The binder covers a lysine- and arginine-rich surface of a replication initiator A N-terminal domain-containing protein from Eubacteriales, where the start of a helix lies beside an exposed loop. Structures and outcomes here are all predictions, with no measured affinities behind them.

Target: MKENISFEFIKSDKTEPNIYYRIPKILFESSVFEDLSTDAKYLYSFMLDRVSLSSKNKWIDPDGRVYIIYTVKQVCEILKCGKDKASKLLAELDSENGIGLIERVRRGLCKPDKIYVKDIVVRKDHVDKKESAASENATSGDRFNRLQEGEKQRS

Starting binder, a 67-residue minibinder: QSRMARLYQLALDNPDKAVDYYNEMVDEYGELEQAAAPGYLMEEFEEAERIIEENPSFLAAVERLRQ

Computed backbone of the complex, before any changes:
């Protein structure tokens, strides 16, 4: 299907549309993720976006954990890759074979896995002063912008 | 439908094709599920699962494909 697309200069009064994937900056800024391939970082971000975009399609287990259904075919389609690469990317992300940004749980026979998409949590060594008025004024649109570098402390 | 008979026969005769066919079934189920497809479209897959579970030879063949 062909679209009628043009490219225009961004003007100072432009309001950002809500039609893009949110990619966590930490995936590119922290050495924790340096061995994670670029395509795996995109795949995680696409899965994370699916969790946030469709509250009506979210699946929630009894413990309140959100999961999605995401097929190998769908990975192939969004990343324009073959099945072998799609499987390797999923393995880079999963808890069994990779970094653990997702957890794949087998369901019944002939059914795709449930995929639990995990959030990236950075622990702080200092007590944050998260007074409600101050934090509202410090919004940046990215939840990782609220995280500060922490010191590693042993108690 | 005859998907189950074909999957079982492929698992015995041509494991590589059986893996492909199994994966296609899994993908199709997932797409129907994501689309909130009507239950009658999902029934053939639910029936397939029951047939496999009720037949030890089928179950053994499918479990090998899931590896």
């Amino acid at each position: 299907m062909k679209e009628n697309i043009s490219f225009e200069f961004i003007k100072s009064d432009k309001t950002e549309p809500n039609i893009y994937y949110r990619i966590p900056k930490i995936l590119f800024e922290s050495s924790v993720f340096e061995d994670l391939s670029t395509d795996a970082k995109y795949l995680y971000s696409f899965m994370l976006d699916r969790v946030s975009l469709s509250s009506k399609n979210k699946w929630i287990d009894p413990d309140g954990r959100v999961y999605i259904i995401y097929t190998v075919k769908q990975v192939c389609e969004i990343l324009k890759c073959g099945k072998d690469k799609a499987s390797k990317l999923l393995a880079e992300l999963d808890s069994e074979n990779g970094i653990g940004l997702i957890e794949r749980v087998r369901r019944g026979l002939c059914k795709p896995d449930k995929i639990y998409v995990k959030d990236i949590v950075v622990r702080k060594d200092h007590v944050d002063k998260k007074e409600s008025a101050a934090s509202e004024n410090a919004t940046s649109g990215d939840r990782f912008n609220r995280l500060q570098e922490g010191e590693k402390q042993r108690s | 439908q005859s998907r189950m008979a074909r999957l079982y026969q492929l698992a015995l005769d041509n494991p590589d094709k059986a893996v492909d066919y199994y994966n296609e079934m899994v993908d199709e189920y997932g797409e129907l599920e994501q689309a909130a497809a009507p239950g009658y479209l999902m029934e053939e897959f639910e029936e397939a699962e029951r047939i496999i579970e009720e037949n030890p030879s089928f179950l053994a063949a499918v479990e090998r494909l899931r590896q």

The binder's helix 2 runs across target I69, K73 and Q74 and reaches the R106–P112 loop, which helices 3 and 4 also touch. Each step mutates the working design, the best so far, and is compared with it.

## Step 1: positions 29 and 53

The predicted binding call for Y to W at position 29 with E to R at position 53 is a loss. Binder Y29 lies against target K111 and P112, while E53 grazes L109. The variant cannot be placed reliably; the larger ring may fit poorly, or arginine may be unwelcome near a basic loop.

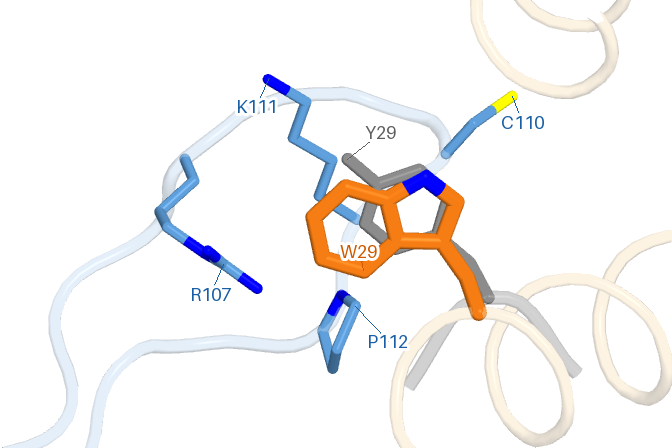
Y to W at position 29 near target K111 and P112, with the old side chain gray, the new one orange and target residues blue. These views use one predicted model apiece and draw its polar contacts as dashes; the discussion ignores those that don't recur across predictions.

## Step 2: positions 34 and 46

Q to Y at position 34 with E to Y at position 46 is computed to be unfavorable for binding. Binder Q34 hydrogen-bonds to target Q74 and the I69 backbone, and E46 pairs with K111. No dependable complex emerges, perhaps because tyrosine reproduces neither the amide's geometry nor the acid's charge.

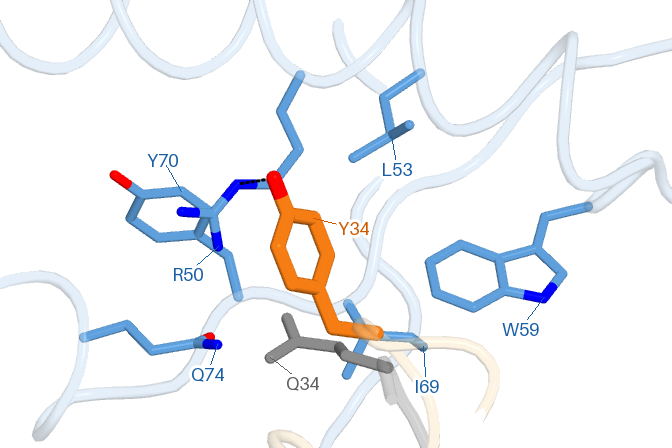
Q to Y at position 34, with target W59, I69 and Q74.

## Step 3: positions 8 and 66

In silico, affinity with Y to F at position 8 and R to K at position 66 declines relative to the working design. Binder Y8 has no lasting target contact; R66 lies against target R106, despite their like charges, and hydrogen-bonds to the R107 backbone. Lysine keeps the charge, yet placement becomes uncertain, so arginine's shape may matter.

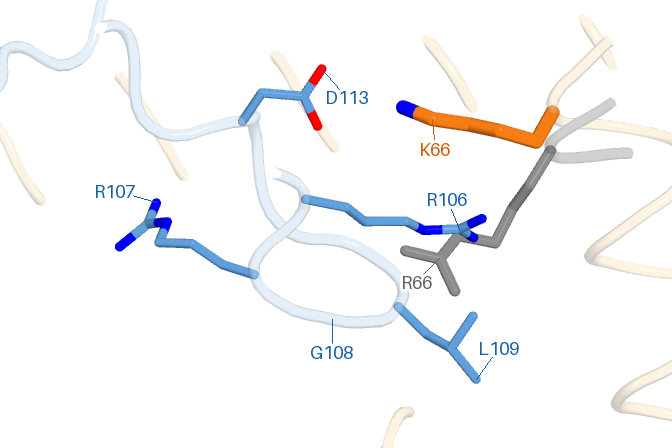
R to K at position 66, with target R106, R107 and L109.

## Step 4: positions 30 and 31

G to A at position 30 with E to G at position 31 is predicted to leave the binder less able to bind. Binder G30 skims target I69, T71 and P112, and E31 forms a salt bridge with K73. The variant finds no convincing position: alanine may crowd a close approach, while glycine removes the acid and can loosen a helix.

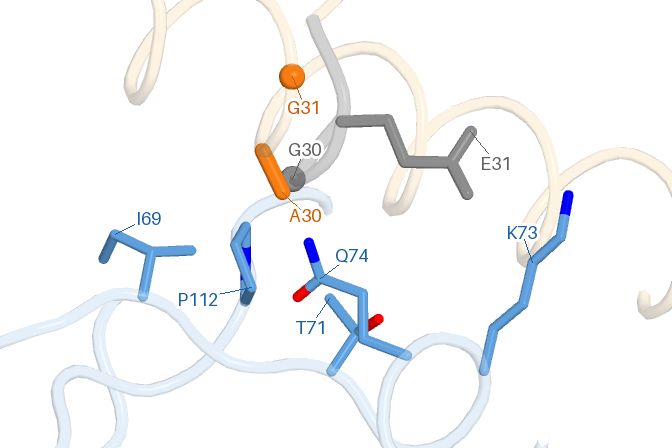
G to A at position 30 and E to G at position 31, with target I69, T71 and K73.

## Step 5: positions 33 and 49

The modelled call for E to Q at position 33 with E to L at position 49 is a loss. Binder E33 and E49 form salt bridges with target R107 and K111, respectively. Both charges disappear, which plausibly explains why the complex is no longer well defined.

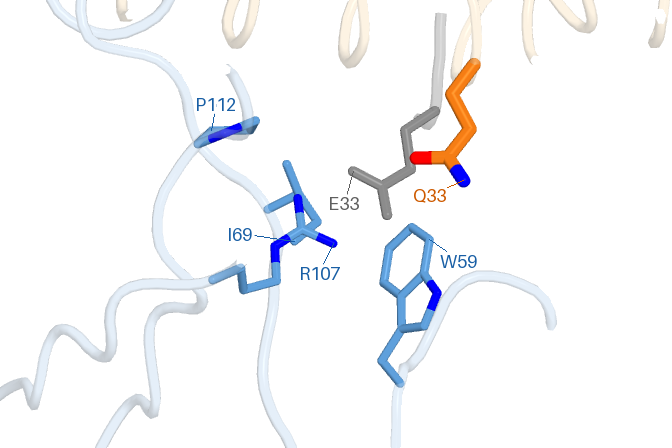
E to Q at position 33, overlaid on the earlier pose, with target I69 and R107.

## Step 6: positions 27 and 31

D to W at position 27 with E to I at position 31 is predicted to be unfavorable. Both binder acids rest against target K73. Hydrophobic replacements cannot balance that lysine's charge, a likely reason no trustworthy pose remains.

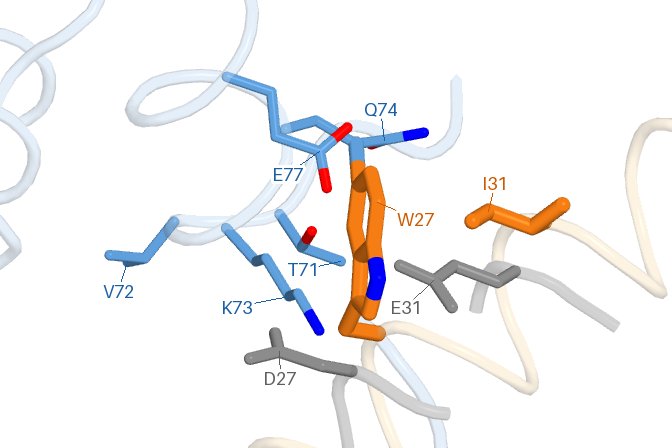
D to W at position 27 and E to I at position 31, with target K73 and E77.

## Step 7: positions 26 and 31

With V to K at position 26 and E to Y at position 31, computed affinity falls below the working design's. Binder V26 nestles against target C110, K111 and P112, where another positive charge seems ill suited, and tyrosine gives up the K73 salt bridge. The new contacts are unresolved.

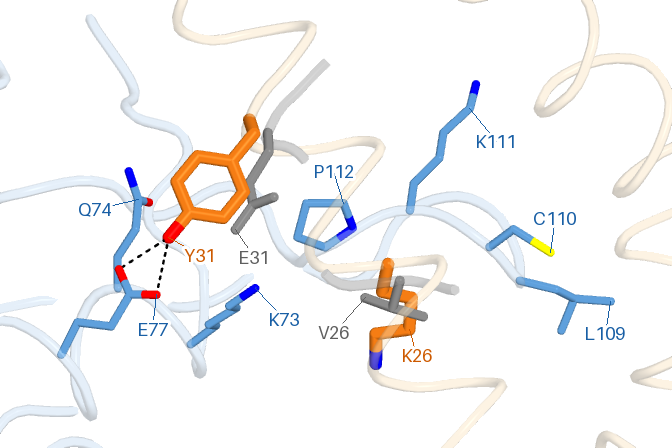
V to K at position 26 and E to Y at position 31, with target K73 and C110–P112.

## Step 8: positions 33 and 53

E to L at position 33 with E to P at position 53 is expected to weaken binding. Leucine cannot replace binder E33's pairing with target R107, and proline may distort helix 3. Either could account for the uncertain docking.

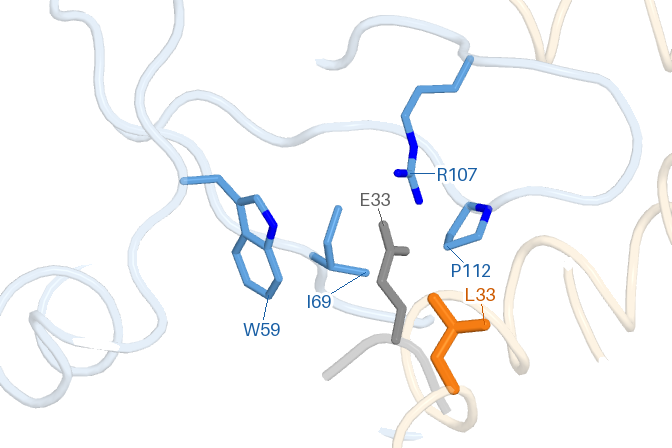
E to L at position 33, overlaid on the earlier pose, with target I69 and R107.

## Step 9: positions 12 and 26

The predicted call for L to K at position 12 with V to I at position 26 is a gain. Binder position 12 has no persistent target contact before or after. I26 meets target C110, K111 and P112 as valine did, while binder E49 loses its salt bridge to K111. Isoleucine's extra carbon may fill the space better, but the contacts do not explain the gain. Both mutations enter the working design.

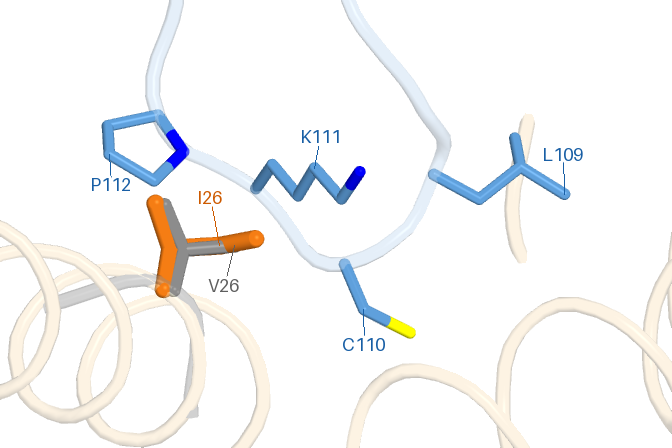
V to I at position 26, with target C110, K111 and P112.

## Step 10: positions 49 and 63

E to V at position 49 with E to L at position 63 is modelled as strongly unfavorable. Binder E49 still hydrogen-bonds to the target L109 backbone, and E63 brushes that leucine. The variant has no settled pose, perhaps because two acids are gone from beside the basic loop.

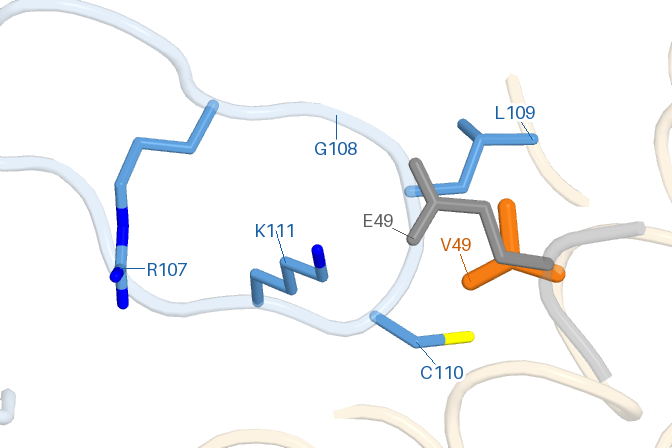
E to V at position 49, with target G108, L109 and K111.

## Step 11: positions 27 and 46

In silico, affinity drops sharply with D to P at position 27 and E to Y at position 46. Binder D27 contacts target K73, whereas E46 now only grazes K111. Proline removes an acid and may kink helix 2, though the unreliable model cannot confirm this.

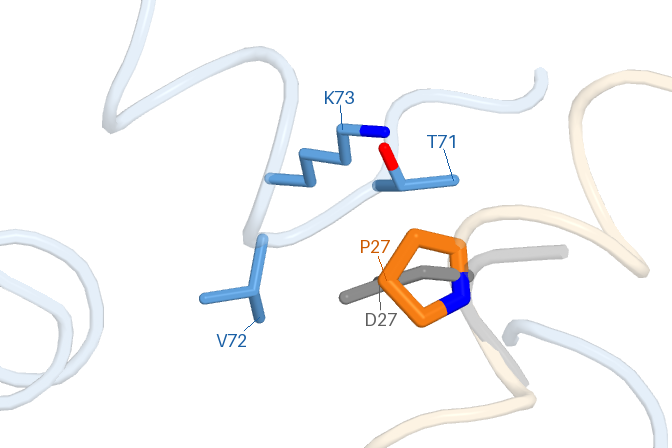
D to P at position 27, overlaid on the earlier pose, with target T71, V72 and K73.

## Step 12: positions 26 and 27

I to Y at position 26 with D to N at position 27 is predicted to leave the binder far less able to bind. Tyrosine may be too large for I26's seat on target C110–P112, and asparagine neutralizes the charge beside K73. No credible arrangement results.

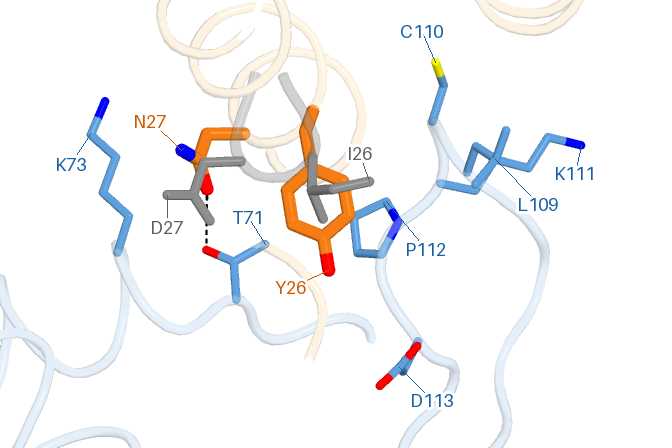
I to Y at position 26 and D to N at position 27, with target K73 and C110–P112.

## Step 13: positions 24 and 33

The computed call for E to I at position 24 with E to M at position 33 is a large loss. Binder E24 makes no regular target contact, so suspicion falls on losing E33's salt bridge to target R107. The variant's placement is again doubtful.

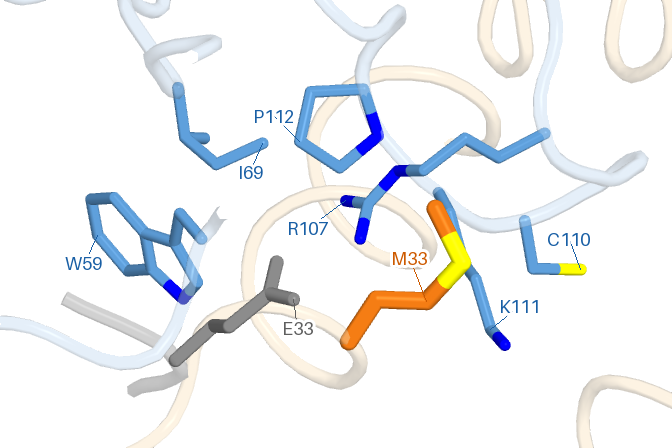
E to M at position 33, overlaid on the earlier pose, with target R107 and P112.

## Step 14: positions 33 and 49

E to S at position 33 with E to P at position 49 is predicted to be highly unfavorable. Serine is short and uncharged, a poor partner for target R107, and proline may disturb helix 3 where it meets G108 and L109. No clear binding mode survives.

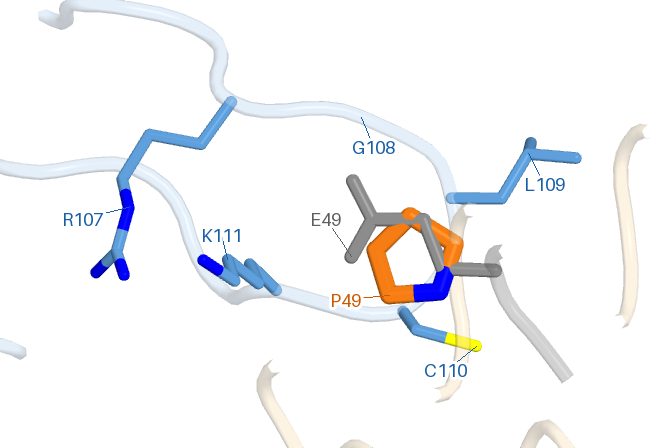
E to P at position 49, with target G108, L109 and K111.

## Step 15: positions 53 and 66

With E to I at position 53 and R to N at position 66, modelled affinity falls far below the working design's. Binder E53 hardly reaches target L109, but R66 lies along R106 and L109 and now hydrogen-bonds to the G108 backbone. Asparagine may be too short for this; its contacts cannot be determined.

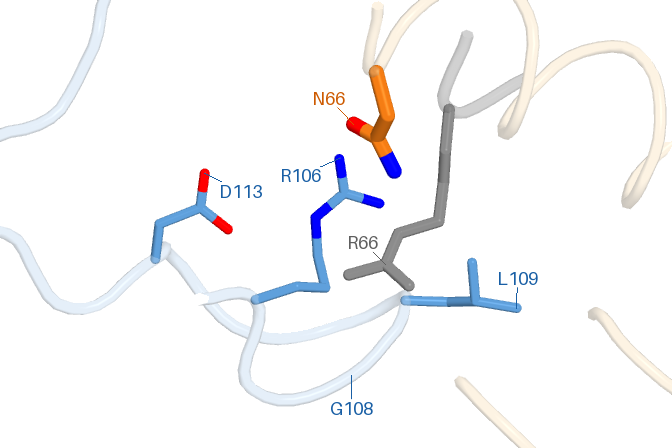
R to N at position 66, with target R106, G108 and L109.

## Step 16: positions 60 and 66

A to E at position 60 with R to K at position 66 is expected to leave the binder much less able to bind. Binder A60 has no stable target contact. As in step 3, a variant carrying K66 fails to dock convincingly, hinting that lysine cannot mimic arginine against the target loop.

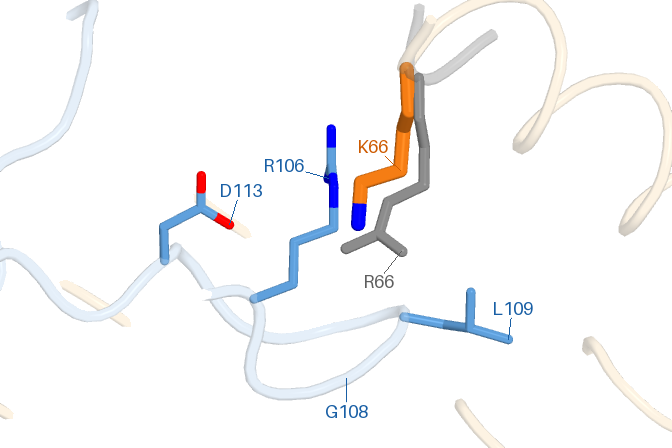
R to K at position 66, with target R106, G108 and L109.

## Step 17: positions 38 and 60

The predicted call for P to Q at position 38 with A to E at position 60 is a large gain. Neither binder position held a steady contact before; now Q38 hydrogen-bonds to target N57 and E60 rests against L109. Binder Y22 shifts its packing and hydrogen bond from target L109 to C110, I26 loses K111, and binder R3 comes near the like-charged K73.

Replacing proline may also steady helix 2. Since E60 appeared in the previous step's loss, it is no guarantee of improvement, and neither mutation is tested alone. Both are carried forward.

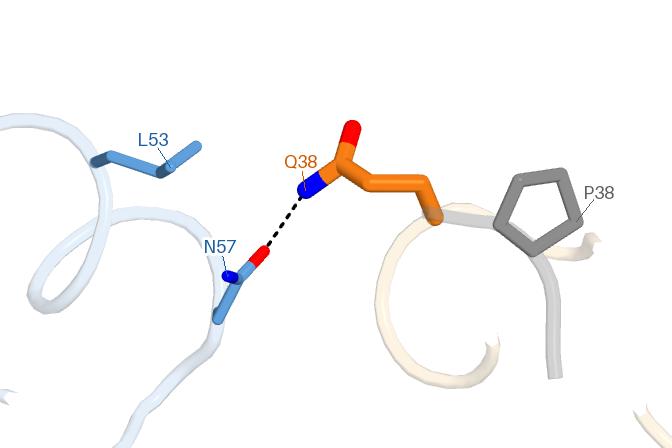
P to Q at position 38, the old binder overlaid on the new pose, with target L53 and N57.

## Step 18: positions 27 and 59

D to Y at position 27 with L to A at position 59 is computed to be very unfavorable. Binder D27 now hydrogen-bonds to the target K73 backbone, and binder L59 leans on target L109. The pose becomes unreliable, plausibly through losing an acid at one site and hydrophobic contact at the other.

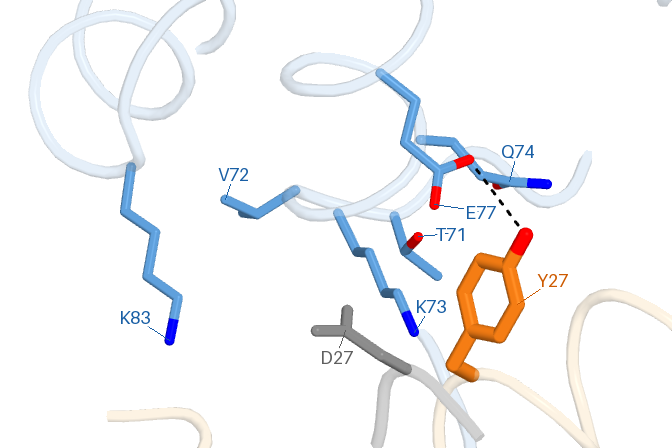
D to Y at position 27, with target T71, V72 and K73.

## Step 19: positions 34 and 37

In silico, affinity declines steeply with Q to G at position 34 and A to G at position 37. Binder Q34 bonds to target I69 and Q74 and touches W59, while A37 sits against N57 and W59. Glycines strip away these side chains and probably soften the helix, leaving no well-supported complex.

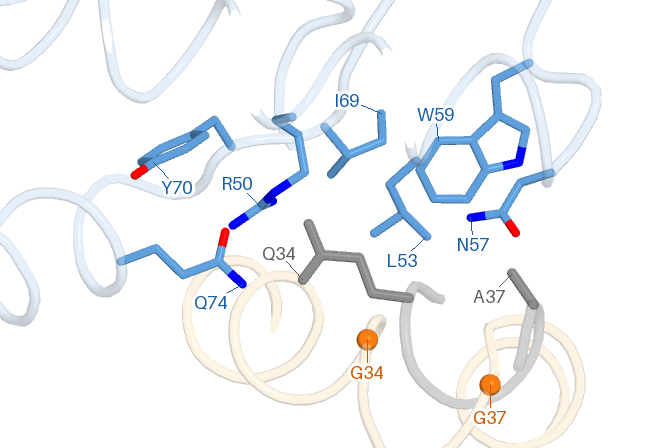
Q to G at position 34 and A to G at position 37, overlaid on the earlier pose, with target N57, W59, I69 and Q74.

## What the target wants

The best design comes from step 17 and carries K12, I26, Q38 and E60. Its interface is modelled confidently, and it is predicted to bind far better than the start.

Final binder: QSRMARLYQLAKDNPDKAVDYYNEMIDEYGELEQAAAQGYLMEEFEEAERIIEENPSFLEAVERLRQ

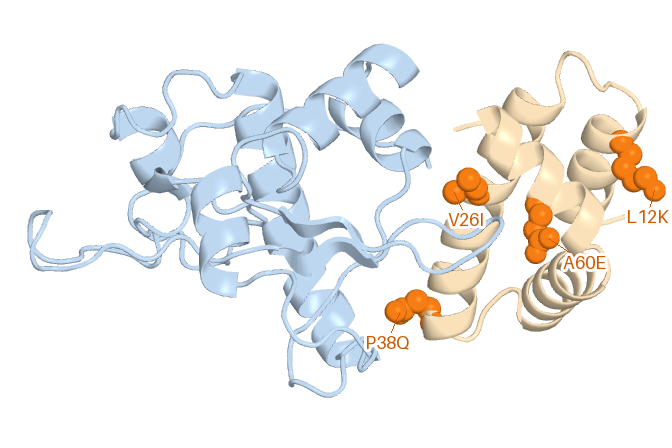
The final complex, target pale blue and binder pale orange, with side chains that differ from the start as orange spheres.

Because mutations come in pairs, individual preferences are inferences. The predictions favor acids facing the target's basic residues: binder D27 and E31 at K73, E33 at R107, and E63 at R106. They favor amides at binder positions 34 and 38, bonding to target Q74, the I69 backbone and N57, with a small A37 against target W59.

On the target's L109–P112 stretch, they favor close packing from binder Y22, M25, Y29, I52, L59 and E60, with a medium, branched hydrophobic residue at position 26. Binder E49 and R66 look worth keeping, although neither holds a steady contact in the final model. The predictions argue against neutralizing the interface acids, placing lysine or tyrosine at position 26, and introducing proline or glycine into the contacting helices.